A phenylalanine on a strand of translation initiation factor IF-1, with a glutamate on one side and a proline on the other, gives this binding site an aromatic landmark. The binder designed against this target was an antibody Fv. All structures were computed rather than measured, as was every judgment that a change strengthened, weakened or preserved binding.

Target: MAKEELLEFPGTVSELLPNATFRVKLENDHEIIAHTAGKMRKNRIRVLAGDKVLVEMTPYDLTKGRITYRFK

Starting design: VH: QVQLVQSGAEVKKPGSSVKVSCKASGYTFSTYVISWVRQAPGQGLEYLGYIRPILDITNYNEKFKGRVTITADKSTSTAYMELSSLRSEDTAVYYCARIPSAHRNSNQEVVWGQGTMVTVSS VL: DVVMTQSPLSLPVTLGQPASISCRSSQSLLDFDGDNVLNWFQQRPGQSPRRLIYKGSNRASGVPDRFSGSGSGTDFTLKISRVEAEDVGVYYCMQNLYEPYTFGQGTKLEIK

In silico complex, binder last:
């Protein structure tokens, strides 16, 4: 049950925002504000506008997410 | 237990459309991806696309040139796949499946529907 | 699209003997976390597919331990240590890292 409550979506970073956050556009033009996951910072992965990313969201707040992967 | 039950077999003429349903039970329908996969007789598996119903986010294999439309009705926990402008090479068994994403919860149970035979003949 | 190429396409095996199926992808399936985003499916005659392996080497729940997956990056192998009659069917590798998700052509396993 708890593992099934997290959502994953591919998206594109449309804008870099203050405080190390990012605007990410999903397939249906739904936009979220996301921050990078700790493992991305640990691996020194930079996120730039135009990057394709995977975002993690909860079903309880569809406006915010966490970037967990950057596609090459 | 998670279960996906599909609509029955269909016989169609070229140029028409088919809409296959996939009724889900045993889990929270809106939050999981439902994928559509087909298999022509004697052939391998071919991915058509998916929907995640909570945001109606879809992804389509461009091979089908916009002929495929995937939708979901959250109130009935039912996903649909519609394939238009049917050709004889579209004759196949069409499956719906709940296949977890690669990066999150990849160990979740994979569940397939029973398949729906669609035959396209003159 | 990522192309998944399986070898062999037909695999006759004597009962009780090992079997090995190769899958090669046109792009690396290794993500930054070190996970290989590669699945193996089994389709028995007349049935829907079922997943055997995820992330290249992890057995799905309820899959016998005679099935194992190995490999990394672009080269992956499914092994069956001792083939049983119930293993007859077609085996597919599948990647779900890059959209659209793609399958290999399938390997038909038959008993000699």
């Amino acid at each position: 049950m708890a593992k099934e409550e997290l959502l994953e979506f591919p998206g594109t970073v449309s804008e870099l925002l203050p405080n190390a956050t990012f605007r990410v556009k999903l397939e249906n033009d739904h936009e979220i504000i996301a921050h990078t996951a700790g493992k991305m910072r640990k691996n020194r992965i930079r996120v730039l506008a135009g990057d394709k990313v995977l975002v993690e969201m909860t079903p309880y707040d569809l406006t915010k997410g966490r970037i967990t992967y950057r596609f090459k | 237990q998670v279960q996906l039950v599909q609509s029955g077999a269909e016989v169609k003429k070229p140029g028409s459309s088919v809409k296959v349903s996939c009724k889900a039970s045993g889990y929270t329908f809106s939050t999981y991806v439902i994928s559509w996969v087909r298999q022509a007789p004697g052939q391998g598996l071919e991915y058509l696309g998916y929907i995640r119903p909570i945001l109606d986010i879809t992804n389509y294999n461009e091979k089908f040139k916009g002929r495929v439309t995937i939708t979901a009705d959250k109130s009935t926990s039912t996903a649909y796949m519609e394939l238009s402008s049917l050709r004889s090479e579209d004759t196949a068994v069409y499956y719906c499946a709940r296949i977890p994403s690669a990066h999150r919860n990849s160990n979740q149970e994979v569940v397939w529907g029973q398949g729906t035979m669609v035959t396209v003949s003159s | 699209d990522v192309v998944m190429t399986q070898s062999p396409l037909s695999l006759p095996v004597t009962l009780g003997q090992p079997a090995s199926i190769s899958c090669r992808s046109s792009q690396s399936l290794l993500d930054f976390d070190g996970d290989n985003v590669l699945n193996w499916f089994q389709q028995r005659p007349g049935q829907s597919p079922r997943r055997l392996i995820y992330k290249g080497s992890n057995r799905a729940s309820g899959v016998p331990d005679r099935f194992s997956g190995s490999g990394s990056g672009t080269d992956f192998t499914l092994k069956i240590s001792r083939v049983e009659a119930e293993d007859v069917g077609v085996y597919y590798c599948m990647q779900n890292l890059y959209e659209p998700y793609t399958f290999g052509q399938g390997t038909k396993l038959e008993i000699k």

Numbering runs sequentially along each chain. Binder residues are labelled heavy-chain or light-chain; all others belong to the target.

## Candidate 1

Heavy-chain Arg52Ala came with light-chain Phe32Tyr. The arginine had touched Phe9 and hydrogen-bonded to the Glu8 backbone, while the phenylalanine lay against Ile45, Tyr69 and Arg70. According to the prediction, the pair made the binder far better at holding the target, and it became the current lead.

The alanine still touched Phe9. The tyrosine reached Met40 and Thr68 and hydrogen-bonded to the Arg70 backbone. Its hydroxyl plausibly helped anchor the ring, though neither change was tested alone.

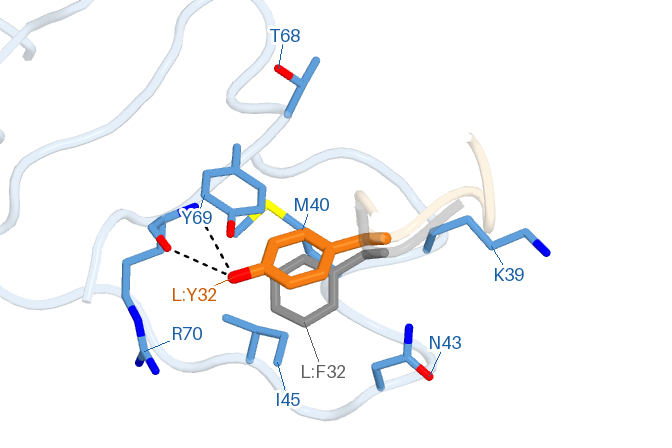
Light-chain Phe32Tyr is shown near Met40, Tyr69 and Arg70, with the old side chain overlaid in gray, the new in orange and target residues in blue. These views use one predicted model apiece and draw its polar contacts as dashes; a bond that most other predictions lack is treated as absent in the text.

## Candidate 2

Heavy-chain Ala102Lys replaced a methyl nestled against Leu6, Leu7 and Glu8, and light-chain Asp33Gln replaced an acid grazing Lys39. With these changes made, the current lead was predicted to remain the better binder. The lysine only brushed the target, the glutamine found no steady partner, and heavy-chain Arg104 lost its salt bridge to Glu56. Lysine may have been too long for this spot.

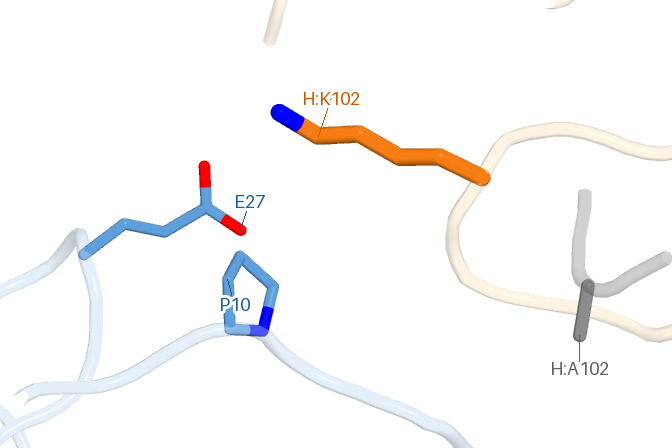
Heavy-chain Ala102Lys is shown with Pro10 and Glu27.

## Candidate 3

Heavy-chain Ile54Ser altered a contact with Pro59 and Leu62, while light-chain Asp33Tyr altered the faint one with Lys39. With both, the binder was expected to grip far worse. No reliable binding arrangement emerged. Serine probably covered the nonpolar patch poorly, but the tyrosine could also have contributed.

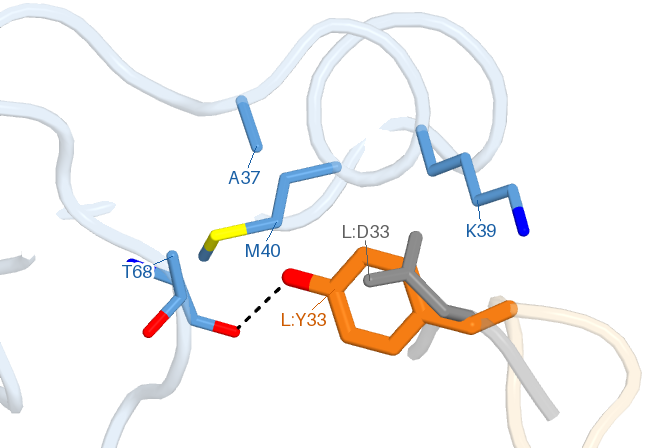
Light-chain Asp33Tyr is shown with Lys39, Met40 and Thr68.

## Candidate 4

Heavy-chain Asn59Tyr and Arg104Phe came together. The asparagine had skimmed Glu27; the arginine had touched Leu6 and paired with Glu56, close to the like-charged Arg66. This variant was predicted to bind far worse, and its placement was uncertain. Phenylalanine cannot form a salt bridge, which offered one likely explanation.

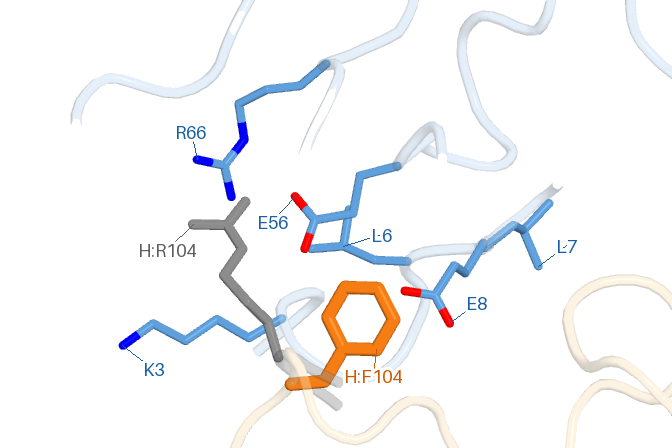
Heavy-chain Arg104Phe is shown with Leu6, Glu56 and Arg66.

## Candidate 5

Heavy-chain Tyr50Asn, on its own, removed a ring that rested against Phe9. The computed call on binding was far worse. Although the new contacts could not be established, the single change tied the loss to this position. A short amide presumably could not replace the broad contact between two aromatic rings.

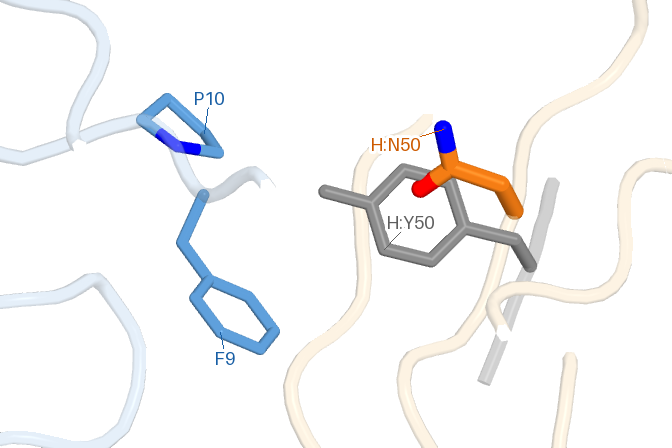
Heavy-chain Tyr50Asn is shown with Phe9 and Pro10.

## Candidate 6

Heavy-chain Ser101Gln and His103Tyr replaced a serine hydrogen-bonded to the Glu8 backbone and a histidine grazing Glu8 and Thr68. Compared with the current lead, this binder showed essentially no change in predicted affinity and was set aside. Glutamine kept the hydrogen bond and leaned on Glu8 and Phe9, while tyrosine made only glancing contacts. Preserving that bond may have mattered more than adding surface.

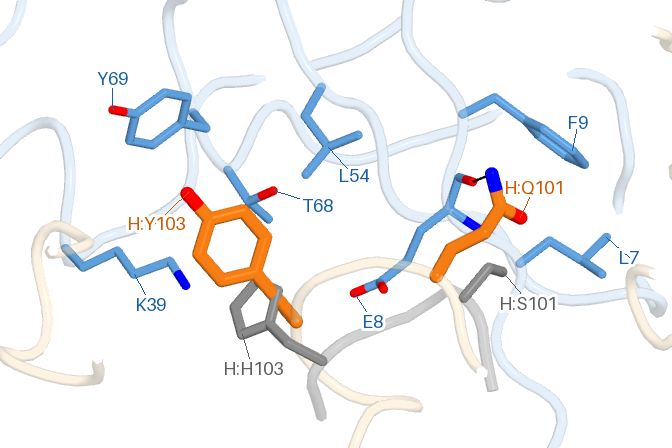
Heavy-chain Ser101Gln and His103Tyr are shown with Glu8, Phe9, Lys39 and Thr68.

## Candidate 7

Heavy-chain Thr31Ile changed a residue lying against Pro59. According to the prediction, it left the binder no better or worse at holding the target, and it was not kept. Isoleucine merely skimmed Glu5, Leu7 and Pro59, apparently burying little of its extra nonpolar surface.

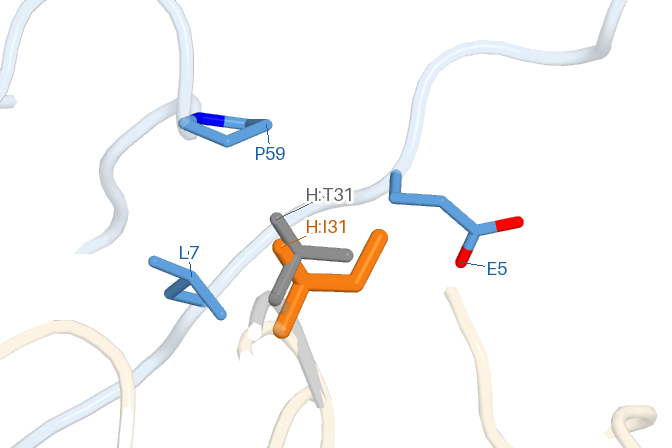
Heavy-chain Thr31Ile is shown with Glu5, Leu7 and Pro59.

## Candidate 8

Heavy-chain Arg104Phe returned with light-chain Tyr32Phe, replacing the partners of Glu56 and the Arg70 backbone, respectively. If these went ahead, the current lead was expected to be by far the better binder. The variant could not be placed confidently. Losing both a salt bridge and a hydrogen bond was the likely cause, though their shares were unknown.

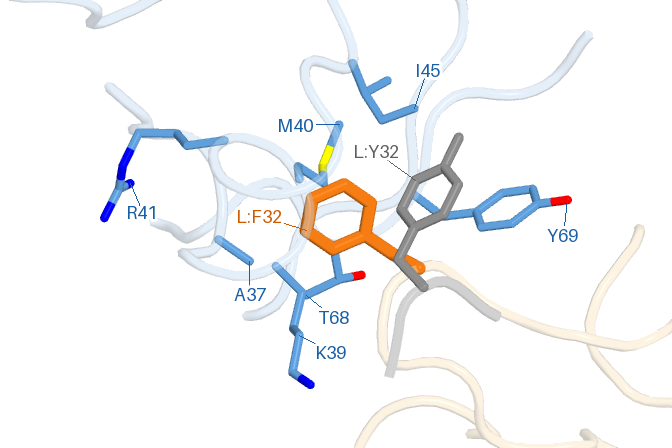
Light-chain Tyr32Phe is overlaid on the earlier pose near Met40, Ile45 and Tyr69.

## Candidate 9

Heavy-chain Ala102Asn enlarged the residue beside Leu6, Leu7 and Glu8. The variant was modelled to bind about as well, so alanine stayed. Asparagine touched Leu6 and Glu8 and hydrogen-bonded to Glu56. Polar groups must shed water to pair up, and that cost may have cancelled the new bond's benefit.

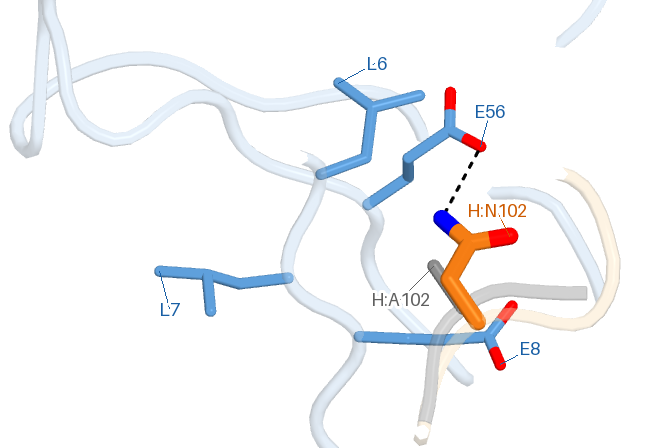
Heavy-chain Ala102Asn is shown with Leu6, Glu8 and Glu56.

## Candidate 10

Heavy-chain Thr31Leu revisited the contact with Pro59. The computed call was no real difference, and threonine remained. Leucine rested on the same proline, again suggesting that a greasier side chain had little more to bury here.

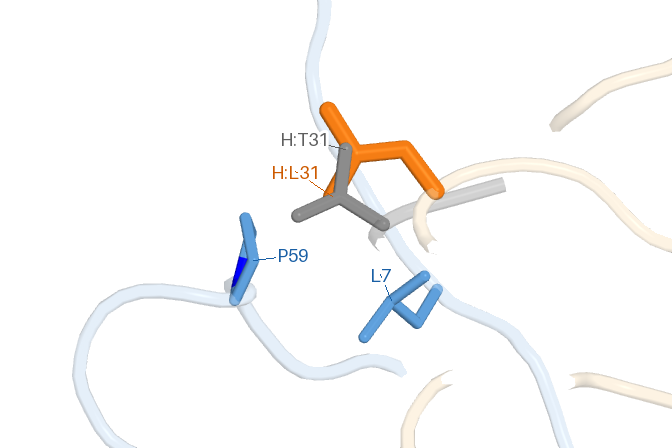
Heavy-chain Thr31Leu is shown with Leu7 and Pro59.

## Candidate 11

Heavy-chain Ile57Thr and Asn105Lys were paired. The isoleucine had covered Phe9, Leu26 and Asn28, and the asparagine had hydrogen-bonded to the Leu6 backbone. Against the current lead, this binder showed a large loss of predicted affinity. It had no dependable pose, so reduced nonpolar cover and a poorly accommodated lysine both remained possible causes.

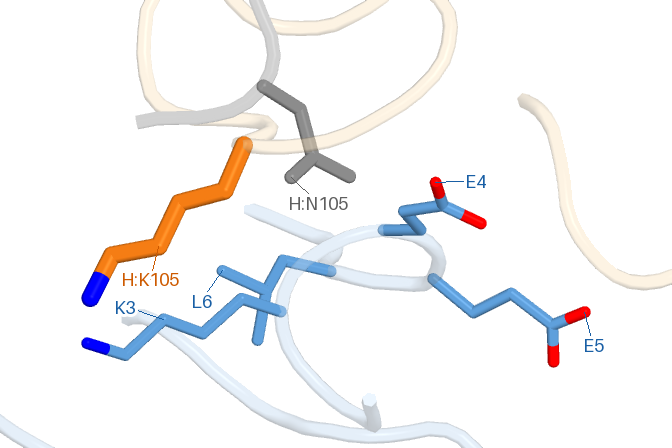
Heavy-chain Asn105Lys is overlaid on the earlier pose near Lys3, Glu4 and Leu6.

## Candidate 12

Heavy-chain Asp56Pro and Ser101Pro replaced an aspartate brushing Asn28 and the serine bonded to the Glu8 backbone. According to the prediction, they made the binder worse at holding the target. The first proline made a backbone hydrogen bond to Asn28, but the second touched Glu8 without one. That missing bond, or proline's constraint on loop shape, may have been responsible.

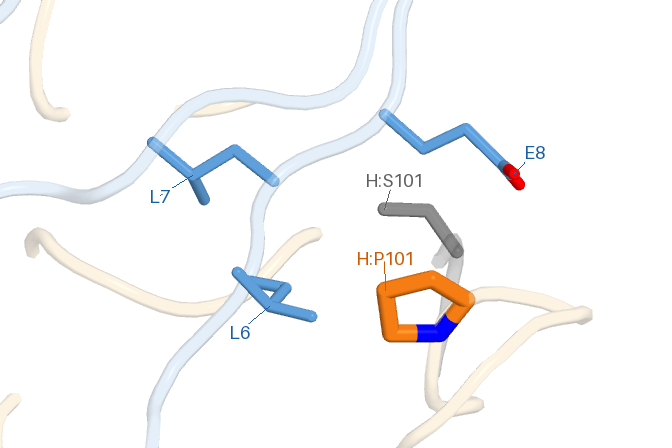
Heavy-chain Ser101Pro is shown with Leu6, Leu7 and Glu8.

## Candidate 13

Heavy-chain Val33Leu altered a faint contact with Leu7 and Phe9, while light-chain Tyr32Trp replaced the ring bonded to the Arg70 backbone. With both made, the current lead was predicted to remain the better binder. Leucine only grazed Phe9. Tryptophan kept the tyrosine's neighbours but lost its hydrogen bond, suggesting that a larger ring could not substitute for the hydroxyl.

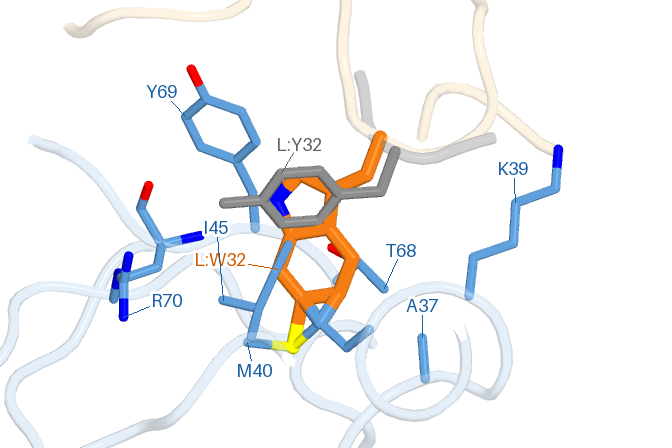
Light-chain Tyr32Trp is shown with Met40, Ile45, Tyr69 and Arg70.

## Candidate 14

Heavy-chain Leu55Phe and Thr58Ser came next. The leucine had sat against His30 and Leu62, its backbone bonded to Asn28, while the threonine scarcely reached Glu27. With these changes, the binder was expected to grip far worse. No trustworthy arrangement emerged to explain why, though the rigid phenyl ring may have crowded its neighbours.

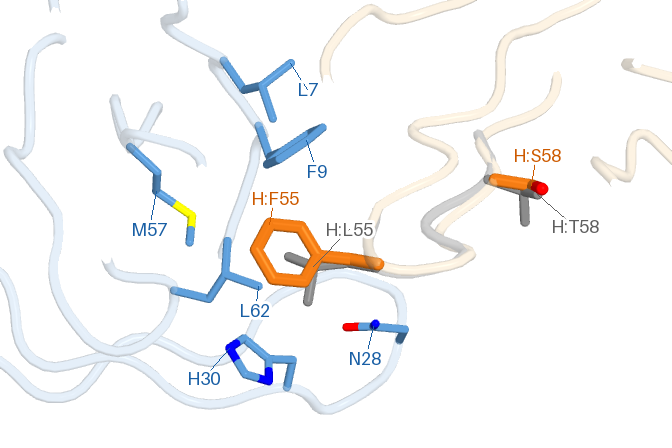
Heavy-chain Leu55Phe and Thr58Ser are overlaid on the earlier pose near Asn28, His30 and Leu62.

## Candidate 15

Heavy-chain Ala52Tyr and His103Ser replaced the methyl on Phe9 and the histidine skimming Glu8 and Thr68. The variant was predicted to bind about as well and was not adopted. Tyrosine spread across Leu7, Glu8 and Phe9 and bonded to the Glu8 backbone, while serine only brushed Glu8. There was apparently room for bulk where the starting arginine had been.

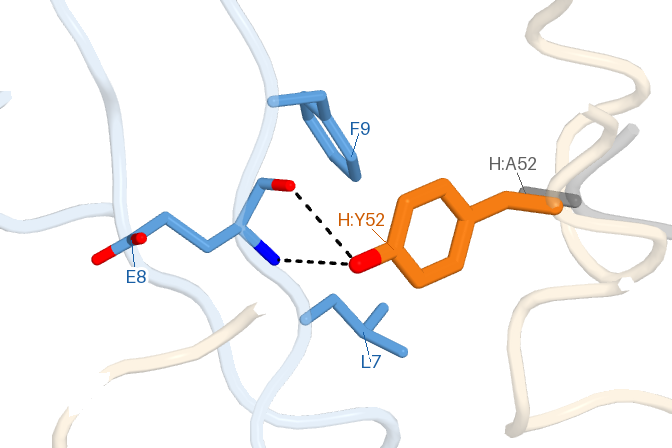
Heavy-chain Ala52Tyr is shown with Leu7, Glu8 and Phe9.

## Candidate 16

Heavy-chain Ile57Leu and Asn105Ala altered the contact with Phe9, Leu26 and Asn28 and the hydrogen bond to Leu6, respectively. The computed call was better binding, and this became the current lead.

Leucine lay against Phe9, Glu27 and Asn28, and heavy-chain Val33 and Leu55 also settled onto Phe9. Alanine gave up the bond and only grazed Lys3 and Leu6. Closer packing around Phe9 plausibly helped, but neither change could be credited alone.

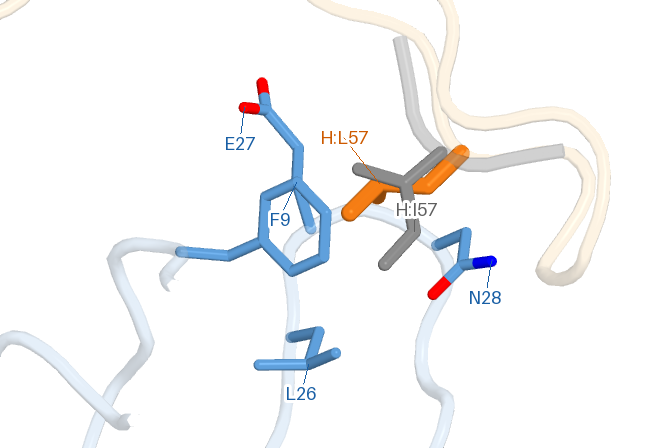
Heavy-chain Ile57Leu is shown with Phe9, Leu26, Glu27 and Asn28.

## Candidate 17

Light-chain Asp31Leu replaced an acid lying against Tyr69. Compared with the current lead, this binder showed a gain in predicted affinity and took its place. Leucine touched the same ring, and heavy-chain His103 gained a hydrogen bond to Glu8. A hydrocarbon probably suited the aromatic surface better than a charge that prefers water.

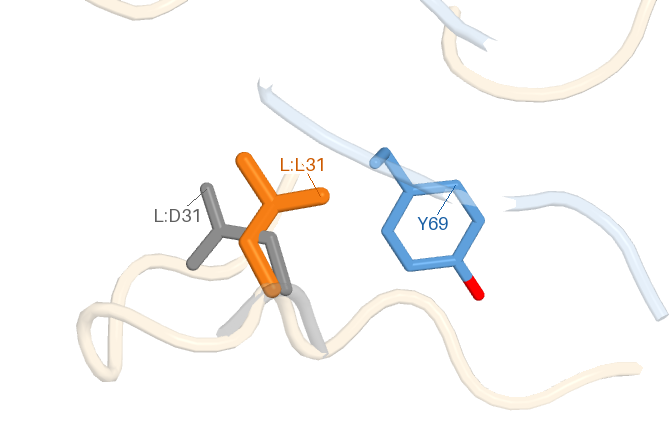
Light-chain Asp31Leu is shown with Tyr69.

## Candidate 18

Heavy-chain Leu57His changed the residue against Phe9 and Leu26 through Asn28, and light-chain Leu97Trp changed one against Tyr69 and Phe71. Relative to the current lead, predicted affinity fell sharply, and no reliable pose was found. Histidine's polarity or tryptophan's bulk may have disrupted these largely nonpolar contacts.

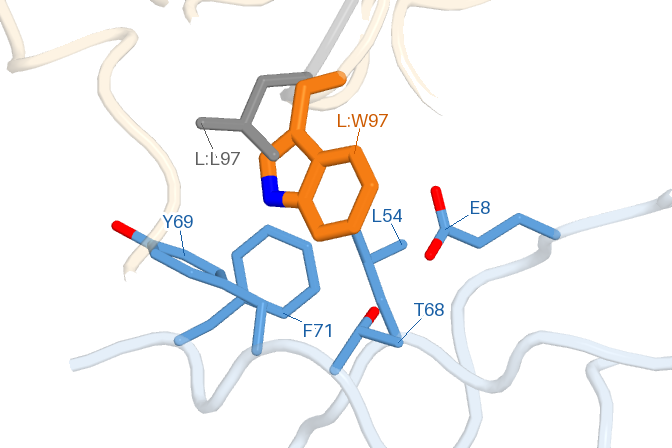
Light-chain Leu97Trp is overlaid on the earlier pose near Tyr69 and Phe71.

## What the predictions favored

Candidate 17 ranked best overall, with far better predicted binding than the start. It carried heavy-chain Arg52Ala, Ile57Leu and Asn105Ala, plus light-chain Asp31Leu and Phe32Tyr.

Final design: VH: QVQLVQSGAEVKKPGSSVKVSCKASGYTFSTYVISWVRQAPGQGLEYLGYIAPILDLTNYNEKFKGRVTITADKSTSTAYMELSSLRSEDTAVYYCARIPSAHRASNQEVVWGQGTMVTVSS VL: DVVMTQSPLSLPVTLGQPASISCRSSQSLLLYDGDNVLNWFQQRPGQSPRRLIYKGSNRASGVPDRFSGSGSGTDFTLKISRVEAEDVGVYYCMQNLYEPYTFGQGTKLEIK

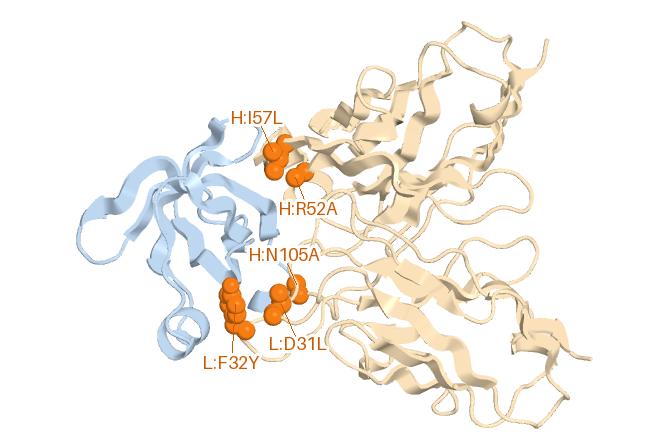
The final complex is shown with the target in pale blue, the binder in pale orange and the changed side chains as orange spheres.

The predictions favored nonpolar cover for two aromatic patches. Around Phe9, that meant an aromatic ring at heavy-chain 50 and leucines at heavy-chain 55 and 57, with heavy-chain Ile54 extending to Pro59 and Leu62. Around Tyr69 and Phe71, it meant leucines at light-chain 31 and 97. The favored polar anchors were light-chain Tyr32 for the Arg70 backbone, a hydrogen-bonding side chain at heavy-chain 101 for the Glu8 backbone, and heavy-chain Arg104 for Glu56.

Heavy-chain 31, 52 and 103 tolerated some variety, while heavy-chain 102 and 105 appeared to suit compact residues. The clearest thing to avoid was trading heavy-chain Tyr50 for a small polar residue. Paired changes also argued, less directly, against removing the polar anchors, adding lysines or prolines to the contacting heavy-chain loops, and putting polar groups or bulky rings in place of the aliphatic side chains at heavy-chain 54, 55 and 57 or light-chain 97.